# A helical minibinder against the protein B1L550

The starting design was a helical minibinder of 103 residues, set against a patch of strands and loops on its target, the protein with UniProt accession B1L550.

Target sequence: MRLPEELLERARDIHSEAPSHRIKLDRVGSFGLKVPVEFKGFLLLAEADVWVSLPEGRRGVDLSRQVEAIYELSNPPKDPFSLCREAAISLLEKLNYADSSGVSIRFDAPLQDGESLKYYGVEISSIASDEIINKIRVEILGMTACPCTAELIRAYKSSEIAATHTQRSLGILEVSTKAEHPDPDKLASIIERAMSSPLRTYTKRPDEGGLVIRSLSNARLAEDVVREMIHLFLEEFGHLPEDTHILAAVRSMESVHMHDIYAERSFSLDEIRKEISSH

Starting design: SREEYLEYQKLTSEAFKLLMEAMKLLREGNPEEALRLLEKAFELAQRAFELAEEDIMTHLALWLMAQIRELQAEAYSKLGDKERAKELKEEARELEEELGKLY

The two are predicted to dock like this:
């Protein structure tokens, strides 16, 4: 049953009251907003979350002002990184009782794939307070080939026949930094280069053979894919602030197993440099 | 195909541009001209929907169609045609529901 509008007009302003239990909240917001963005010349429909902190003395957040903050900046559509950062700043300005704000924006980024287009997952966020922390997560599918099976077959067949099983693997790079967001295409490239072969959206019969042959030539353990991702990341992004935090991970959807293989490493740039230099 | 994708991108970009121009015309008190642009915009978005080969492409096309219908409803309301405005608002709601099913 829909409430009459005259009852809504008589209701007290619940949001500005003190709560019964004076407990601060870290994230109060609107999640799953559809926003258009422009990424590298493409108009995309992204999904956004917006939030602020809520002090112990305030009962609620003015949710309409949160939604207003991001939609005002998304029209006309613009670069999702600028939108993310500017919306986070706007939230603190509009909701001056908050100590911090956050915006996350999720979209599938287009990537040229021969005559077709494929997509990889991007989630960015900006957390604003005294400073801004920028986070980006990139997920992209690729192919991996099992080196254990390859070695077994080589040993059996006197090394003239290369064969192993191949599978789809999800590569993940996540970066949290005070600097600007890293370019997602460069992160995606690092992930694909660390794997055995890129995954194609459409493959003709000769191209399928080439993908399999490339995967066999670059057979790698999931652990070594993660190590290669870290190596390539440091070459490209070693200039970022020392307190930059990175997560590198691979989930392999093994073609001959009923379960997935997972490998992950998280680190700060300061931490990983000390680790590498001690050897 | 690449050719079909480039046509899809062209259609969605032009539909959005016309939608933006129509929003400005409505703020300026020109709902009749806004409706002309919105009719064209919807045609382009609908053609983009027909070309969409991926869920992501379908999502954007449906979202455009829903926004265009919302703005058409606003324009007809300003012209005093409340029945047409109500029809278009309901169509926008149906398109938004279809978009939600894809997610």
């Amino acid at each position: 049953m829909r409430l009459p509008e005259e009852l809504l007009e008589r209701a007290r302003d619940i949001h500005s009251e003190a709560p019964s239990h004076r407990i601060k909240l870290d994230r109060v917001g609107s999640f799953g907003l559809k926003v258009p963005v422009e990424f590298k010349g493409f108009l995309l429909l992204a999904e956004a979350d917006v939030w602020v902190s809520l002090p112990e003395g305030r009962r609620g957040v003015d949710l309409s002002r949160q939604v207003e903050a991001i939609y005002e900046l998304s029209n006309p559509p613009k670069d999702p990184f600028s939108l993310c950062r500017e919306a986070a700043i706007s939230l603190l300005e509009k909701l001056n009782y908050a100590d911090s704000s956050g915006v996350s924006i999720r979209f599938d980024a287009p990537l040229q794939d021969g005559e077709s287009l494929k997509y990889y997952g991007v989630e960015i966020s900006s957390i604003a307070s005294d400073e801004i922390i920028n986070k980006i997560r990139v997920e992209i599918l690729g192919m991996t080939a099992c080196p254990c099976t390859a070695e077994l077959i080589r040993a059996y067949k006197s090394s003239e026949i290369a064969a192993t099983h191949t599978q789809r693997s999800l590569g993940i790079l996540e970066v949290s930094t005070k600097a600007e967001h890293p370019d997602p295409d460069k992160l995606a490239s690092i992930i694909e280069r660390a794997m055995s072969s890129p995954l194609r959206t459409y493959t003709k019969r000769p191209d399928e053979g080439g993908l399999v042959i490339r995967s066999l030539s670059n057979a790698r353990l999931a652990e070594d894919v993660v190590r290669e991702m870290i190596h390539l990341f440091l070459e490209e992004f070693g200039h970022l602030p020392e307190d930059t935090h990175i997560l590198a991970a691979v989930r392999s959807m093994e073609s001959v197993h009923m379960h997935d293989i997972y490998a992950e490493r998280s680190f700060s740039l300061d931490e990983i440099r000390k680790e590498i230099s001690s050897h | 195909s690449r050719e079909e994708y480039l046509e899809y991108q062209k259609l969605t970009s032009e539909a959005f541009k016309l939608l933006m121009e129509a929003m400005k015309l409505l703020r300026e008190g020109n709902p009749e001209e806004a409706l002309r642009l919105l009719e064209k915009a919807f045609e382009l978005a609908q053609r983009a929907f027909e070309l969409a080969e991926e869920d992501i492409m379908t999502h954007l096309a449906l979202w455009l169609m829903a926004q265009i219908r919302e703005l058409q409803a606003e324009a007809y309301s300003k012209l005093g045609d409340k029945e047409r405005a109500k029809e278009l608002k309901e169509e926008a709601r149906e398109l938004e529901e279809e978009l939600g099913k894809l997610y």

On the binder's first helix, Tyr5 and Gln9 lay near the target's Phe42 and Gly41, while Phe16 and Met20 reached the target loop running from Asn75 to Pro77. On its third helix, Ile56, Leu60 and Trp63 covered the target's strands, and its terminal Tyr103 rested against the target's Lys34. All structures and binding effects described here were computed, not measured. Each mutant was built on and compared with the best design so far, called the reference.

1. Changing Trp63 to Met, in the third helix, gave a mutant that scored below the reference. The tryptophan had spanned the target's Lys34, Pro36 and Leu45, whereas the methionine mutant could not be placed reliably. A thin, flexible chain was probably a poor substitute for that broad ring.

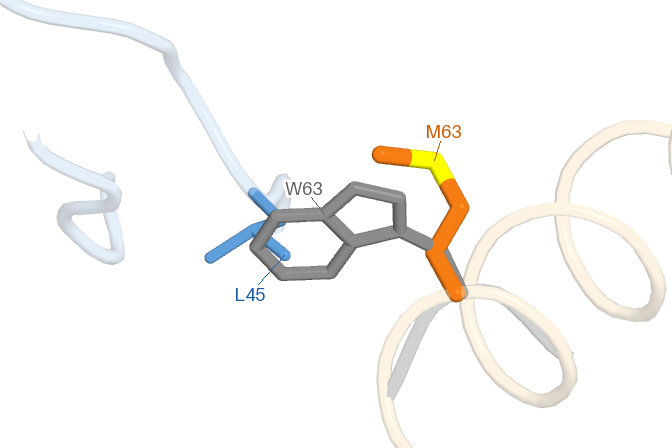
Trp63 to Met near the target's Leu45, with the old binder overlaid on the new pose, the old side chain gray, the new one orange and the target blue. Dashes in these pictures mark polar contacts in a single prediction; only those that persist from model to model count as bonds in the text.

2. Gln9 to Tyr, in the first helix, scored about level with the reference. Tyrosine kept glutamine's hydrogen bond to the backbone of the target's Gly41, added one to the target's Glu38, and lay along its Gly41, Phe42 and Leu43. Meanwhile the binder's Tyr5 lost its packing against the target's Phe42, which may have offset the gains. Gln9 stayed.

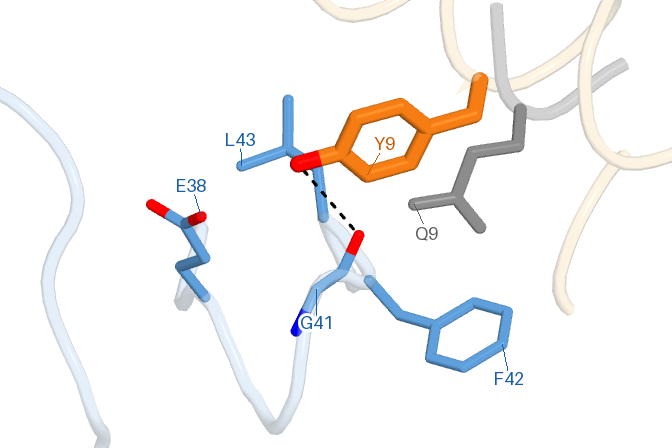
Gln9 to Tyr, with the target's Glu38, Gly41, Phe42 and Leu43.

3. Gln9 to Phe and Met20 to Asn, both in the first helix, were together expected to hurt binding. Phenylalanine's side chain could not supply the hydrogen bond to the target's Gly41, and asparagine offered less reach than methionine toward the target's Asn75. The modelled pose was uncertain, however, and neither replacement could be blamed alone.

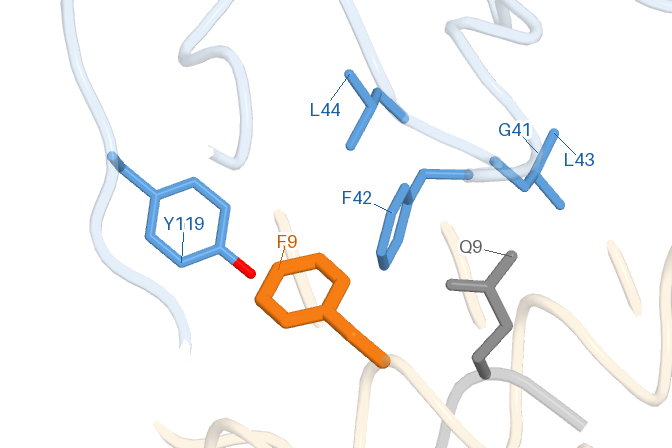
Gln9 to Phe, with the target's Gly41 through Leu44 and Tyr119.

4. A mutant combining Gln9 to Arg with Glu54 to Asp scored above the reference. Where glutamine had bonded to the backbone of the target's Gly41, arginine formed a salt bridge with the target's Glu38. In a binder loop, Glu54 had only grazed the target's Tyr119, but the shorter aspartate hydrogen-bonded to it and packed against it. Either the charge pairing or the better-placed carboxylate could have been responsible, and both replacements entered the new reference.

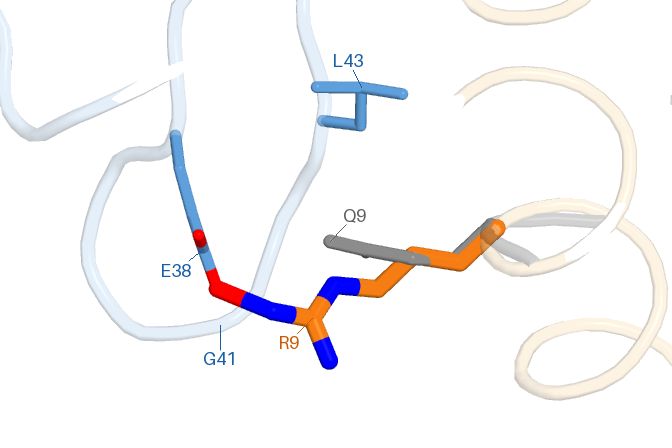
Gln9 to Arg, with the old binder overlaid on the new pose, beside the target's Glu38, Gly41 and Leu43.

5. Thr12 to Ile, in the first helix, made little predicted difference. Threonine had hardly reached the target's Leu43, and isoleucine settled against it. The binder's Arg9 and Leu60 also gained packing, against the target's Leu43 and Leu44 respectively. These added contacts did not explain the flat result, and the replacement was not kept.

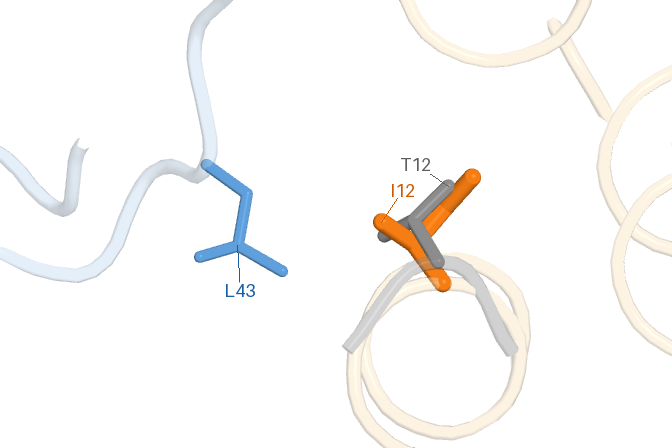
Thr12 to Ile beside the target's Leu43.

6. With Arg9 to Gln and Trp63 to Glu, the design scored far below the reference. The first replacement removed the charge that paired with the target's Glu38. The second put a carboxylate where a ring had covered the target's nonpolar Pro36 and Leu45. No dependable pose emerged, so the cost of each remained an inference.

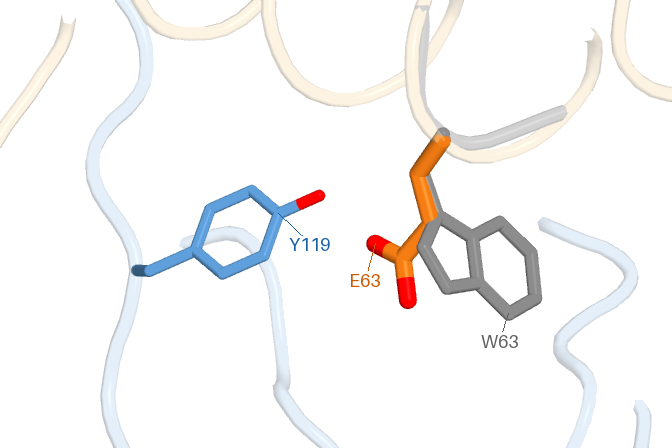
Trp63 to Glu, with the old binder overlaid on the new pose and the target's Tyr119 drawn.

7. Arg9 to Gln, this time with Trp63 to Lys, was expected to hurt binding greatly. Again the salt-bridging arginine and the large ring were gone, and the binder's placement was unclear. Lysine might have been repelled by the target's Lys34, but since both charges at binder position 63 fared badly, the shared losses offered a simpler explanation.

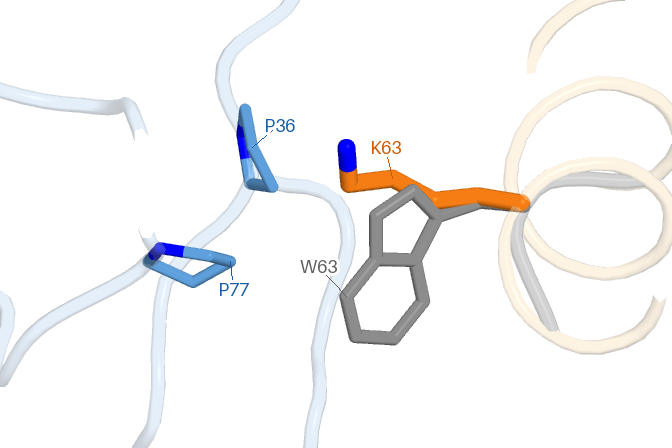
Trp63 to Lys, with the old binder overlaid on the new pose, near the target's Pro36 and Pro77.

8. Thr12 to Leu and Ser13 to Leu, neighbours in the first helix, together scored far above the reference. Two small polar residues that had only skimmed the target's Leu43 gave way to leucines that both packed against it, plausibly shielding it from water. The extra Arg9 and Leu60 contacts seen in mutant 5 returned. The binder's Met20 also reached the target's Pro76, while the binder's Phe16 lost its packing with the target's Asn75. The neutral result with isoleucine at position 12 suggested a role for Leu13 or for leucine's shape, but neither leucine was tested alone. Both were carried forward.

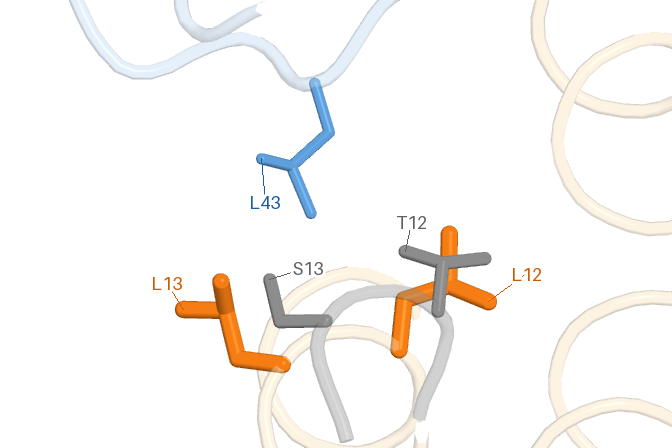
Thr12 to Leu and Ser13 to Leu around the target's Leu43.

9. Leu12 to Phe scored slightly below the new reference. The ring kept leucine's contact with the target's Leu43 and extended to its Pro36. Other contacts shifted both ways: the binder's Leu13 gained the target's Pro77, for example, but the binder's Tyr5, Arg9 and Met20 lost contacts with the target's Phe42, Gly41 and Pro76, respectively. The bulkier residue may have nudged the first helix, and leucine was retained.

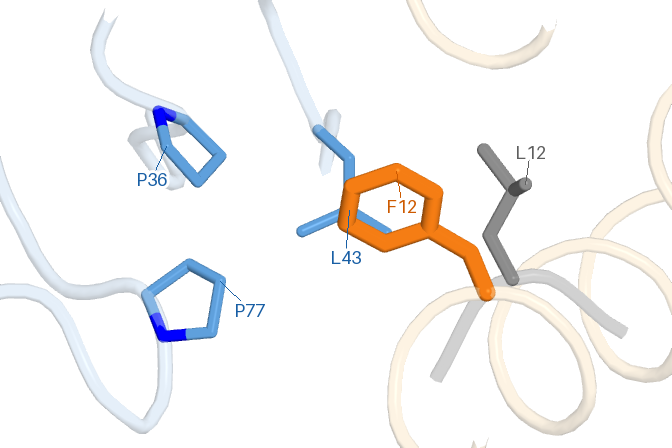
Leu12 to Phe, with the target's Pro36, Leu43 and Pro77.

10. Ile56 to Tyr in the third helix, paired with Leu99 to Asp in the fourth, was expected neither to help nor to hurt. Like isoleucine, tyrosine lay against the target's Asp108 and Tyr119, and it added a hydrogen bond to Asp108. The new aspartate gave up leucine's contact with the target's Leu45. A gain and a loss may have cancelled, or both may have mattered little. The reference stood.

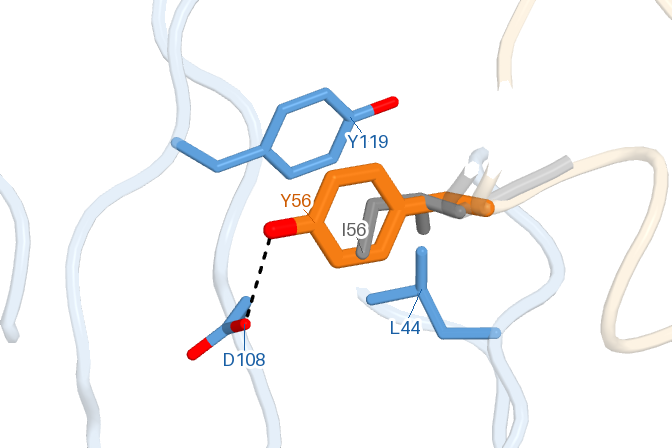
Ile56 to Tyr, with the target's Leu44, Asp108 and Tyr119.

11. Met20 to Arg and His59 to Arg were jointly expected to help binding. Arg20 preserved methionine's packing against the target's Asn75 and Pro76 and added a hydrogen bond to Asn75, as suited a long chain with a polar tip. In the third helix, His59 had merely brushed the target's Leu45, whereas Arg59 formed a salt bridge with the target's Asp108. Their contributions were not separated, and this mutant became the reference.

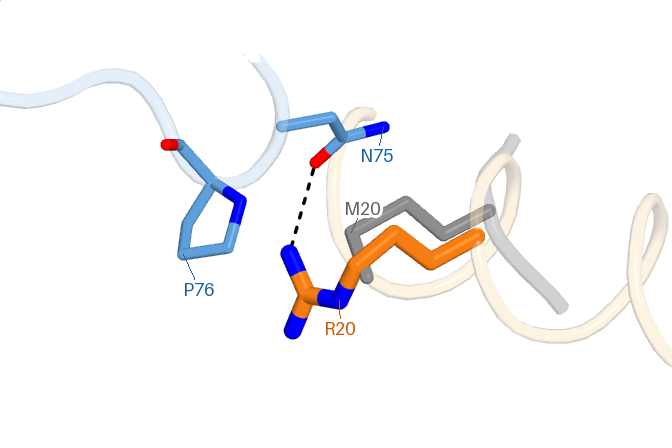
Met20 to Arg beside the target's Asn75 and Pro76.

12. Trp63 to Leu scored below the reference. Leucine still met the target's Lys34 and Leu45 but no longer its Pro36, which the binder's Leu60 now touched. Taken with the methionine result, this suggested that nonpolar character alone was insufficient and that the breadth of tryptophan mattered.

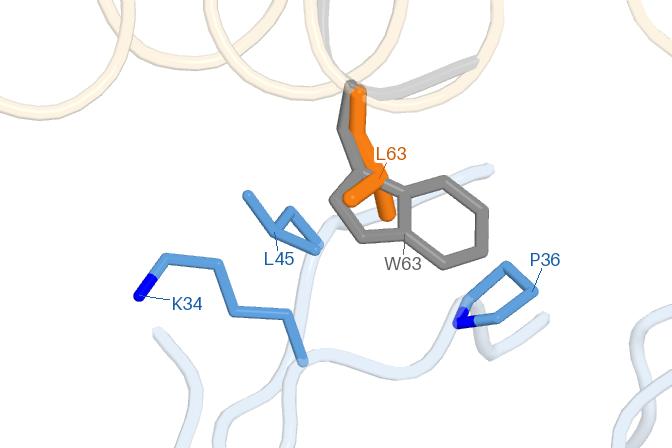
Trp63 to Leu, with the target's Lys34, Pro36 and Leu45.

13. Ile56 to Val with Leu99 to Val scored on a par with the reference. Val56 held on to the target's Tyr119 but lost its Asp108. Leu99 had rested on the target's Lys34 and Leu45, and valine kept only a faint touch on Leu45. Both positions appeared tolerant of shorter side chains, though neither replacement was adopted.

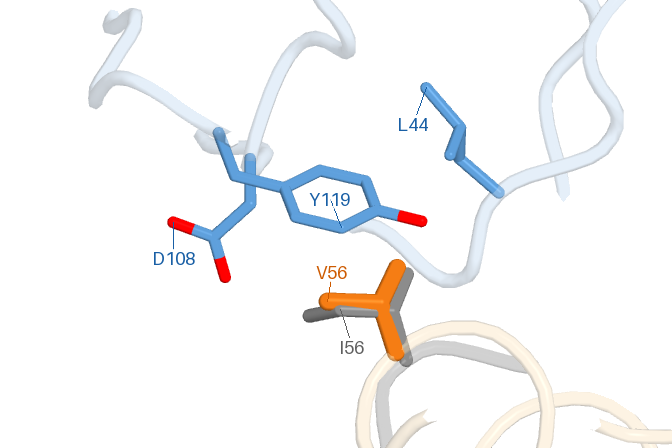
Ile56 to Val, with the target's Leu44, Asp108 and Tyr119.

14. Phe16 to Trp and Leu19 to Tyr, in the first helix, left the prediction essentially unchanged. Tryptophan kept phenylalanine's packing against the target's Pro36 and Pro77, and traded contacts with the target's Asn75 for a hydrogen bond to the backbone of its Ser74. Leu19 had scarcely met that asparagine, and tyrosine found no stable partner. Elsewhere, the binder's Arg20 gained the target's Tyr71 but lost its hydrogen bond to Asn75 and its packing with Pro76, and the binder's Leu12 slipped off the target's Leu43. Contacts seemed rearranged without net benefit, and the reference was kept.

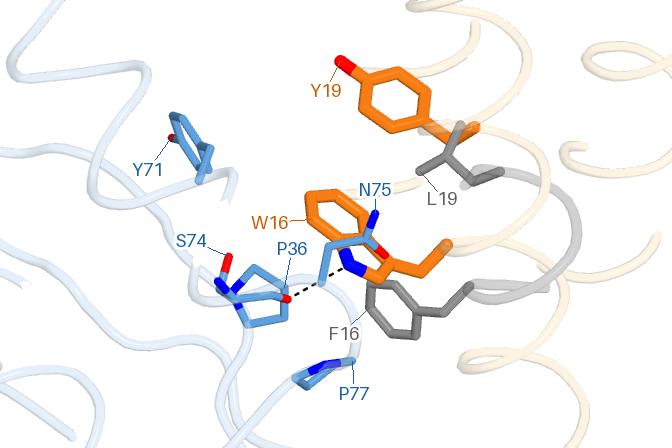
Phe16 to Trp and Leu19 to Tyr, with the target's Pro36, Tyr71, Ser74, Asn75 and Pro77.

The best design overall was mutant 11, which carried Gln9 to Arg, Thr12 to Leu, Ser13 to Leu, Met20 to Arg, Glu54 to Asp and His59 to Arg. It scored far above the start, and its interface was predicted with confidence.

Final design: SREEYLEYRKLLLEAFKLLREAMKLLREGNPEEALRLLEKAFELAQRAFELAEDDIMTRLALWLMAQIRELQAEAYSKLGDKERAKELKEEARELEEELGKLY

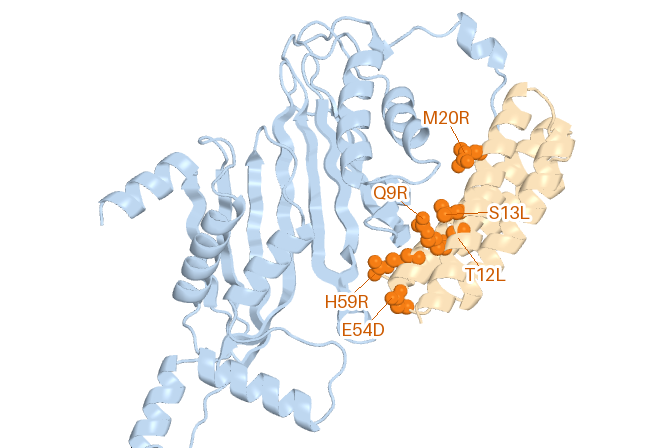
The final complex, with the target pale blue, the binder pale orange and the side chains that differ from the start as orange spheres.

Against this target, the predictions favored a nonpolar centre: the binder's Trp63 across the target's Lys34, Pro36 and Leu45, leucines at binder positions 12, 13 and 60 around the target's Leu43, and an aromatic ring at binder position 16 against the target's Pro36 and Pro77. Around that centre they favored matched polar partners, with the binder's Arg9, Arg20, Asp54 and Arg59 meeting the target's Glu38, Asn75, Tyr119 and Asp108, respectively. All the retained replacements arrived in pairs, so their individual worth remained open.

Binder positions 56 and 99 appeared more forgiving. The predictions argued against a smaller or charged residue at position 63, especially charge there combined with the loss of Arg9, and mildly against phenylalanine at position 12. Larger rings at positions 9, 16 and 56 brought no predicted advantage in the mutants tried, even when they made new contacts.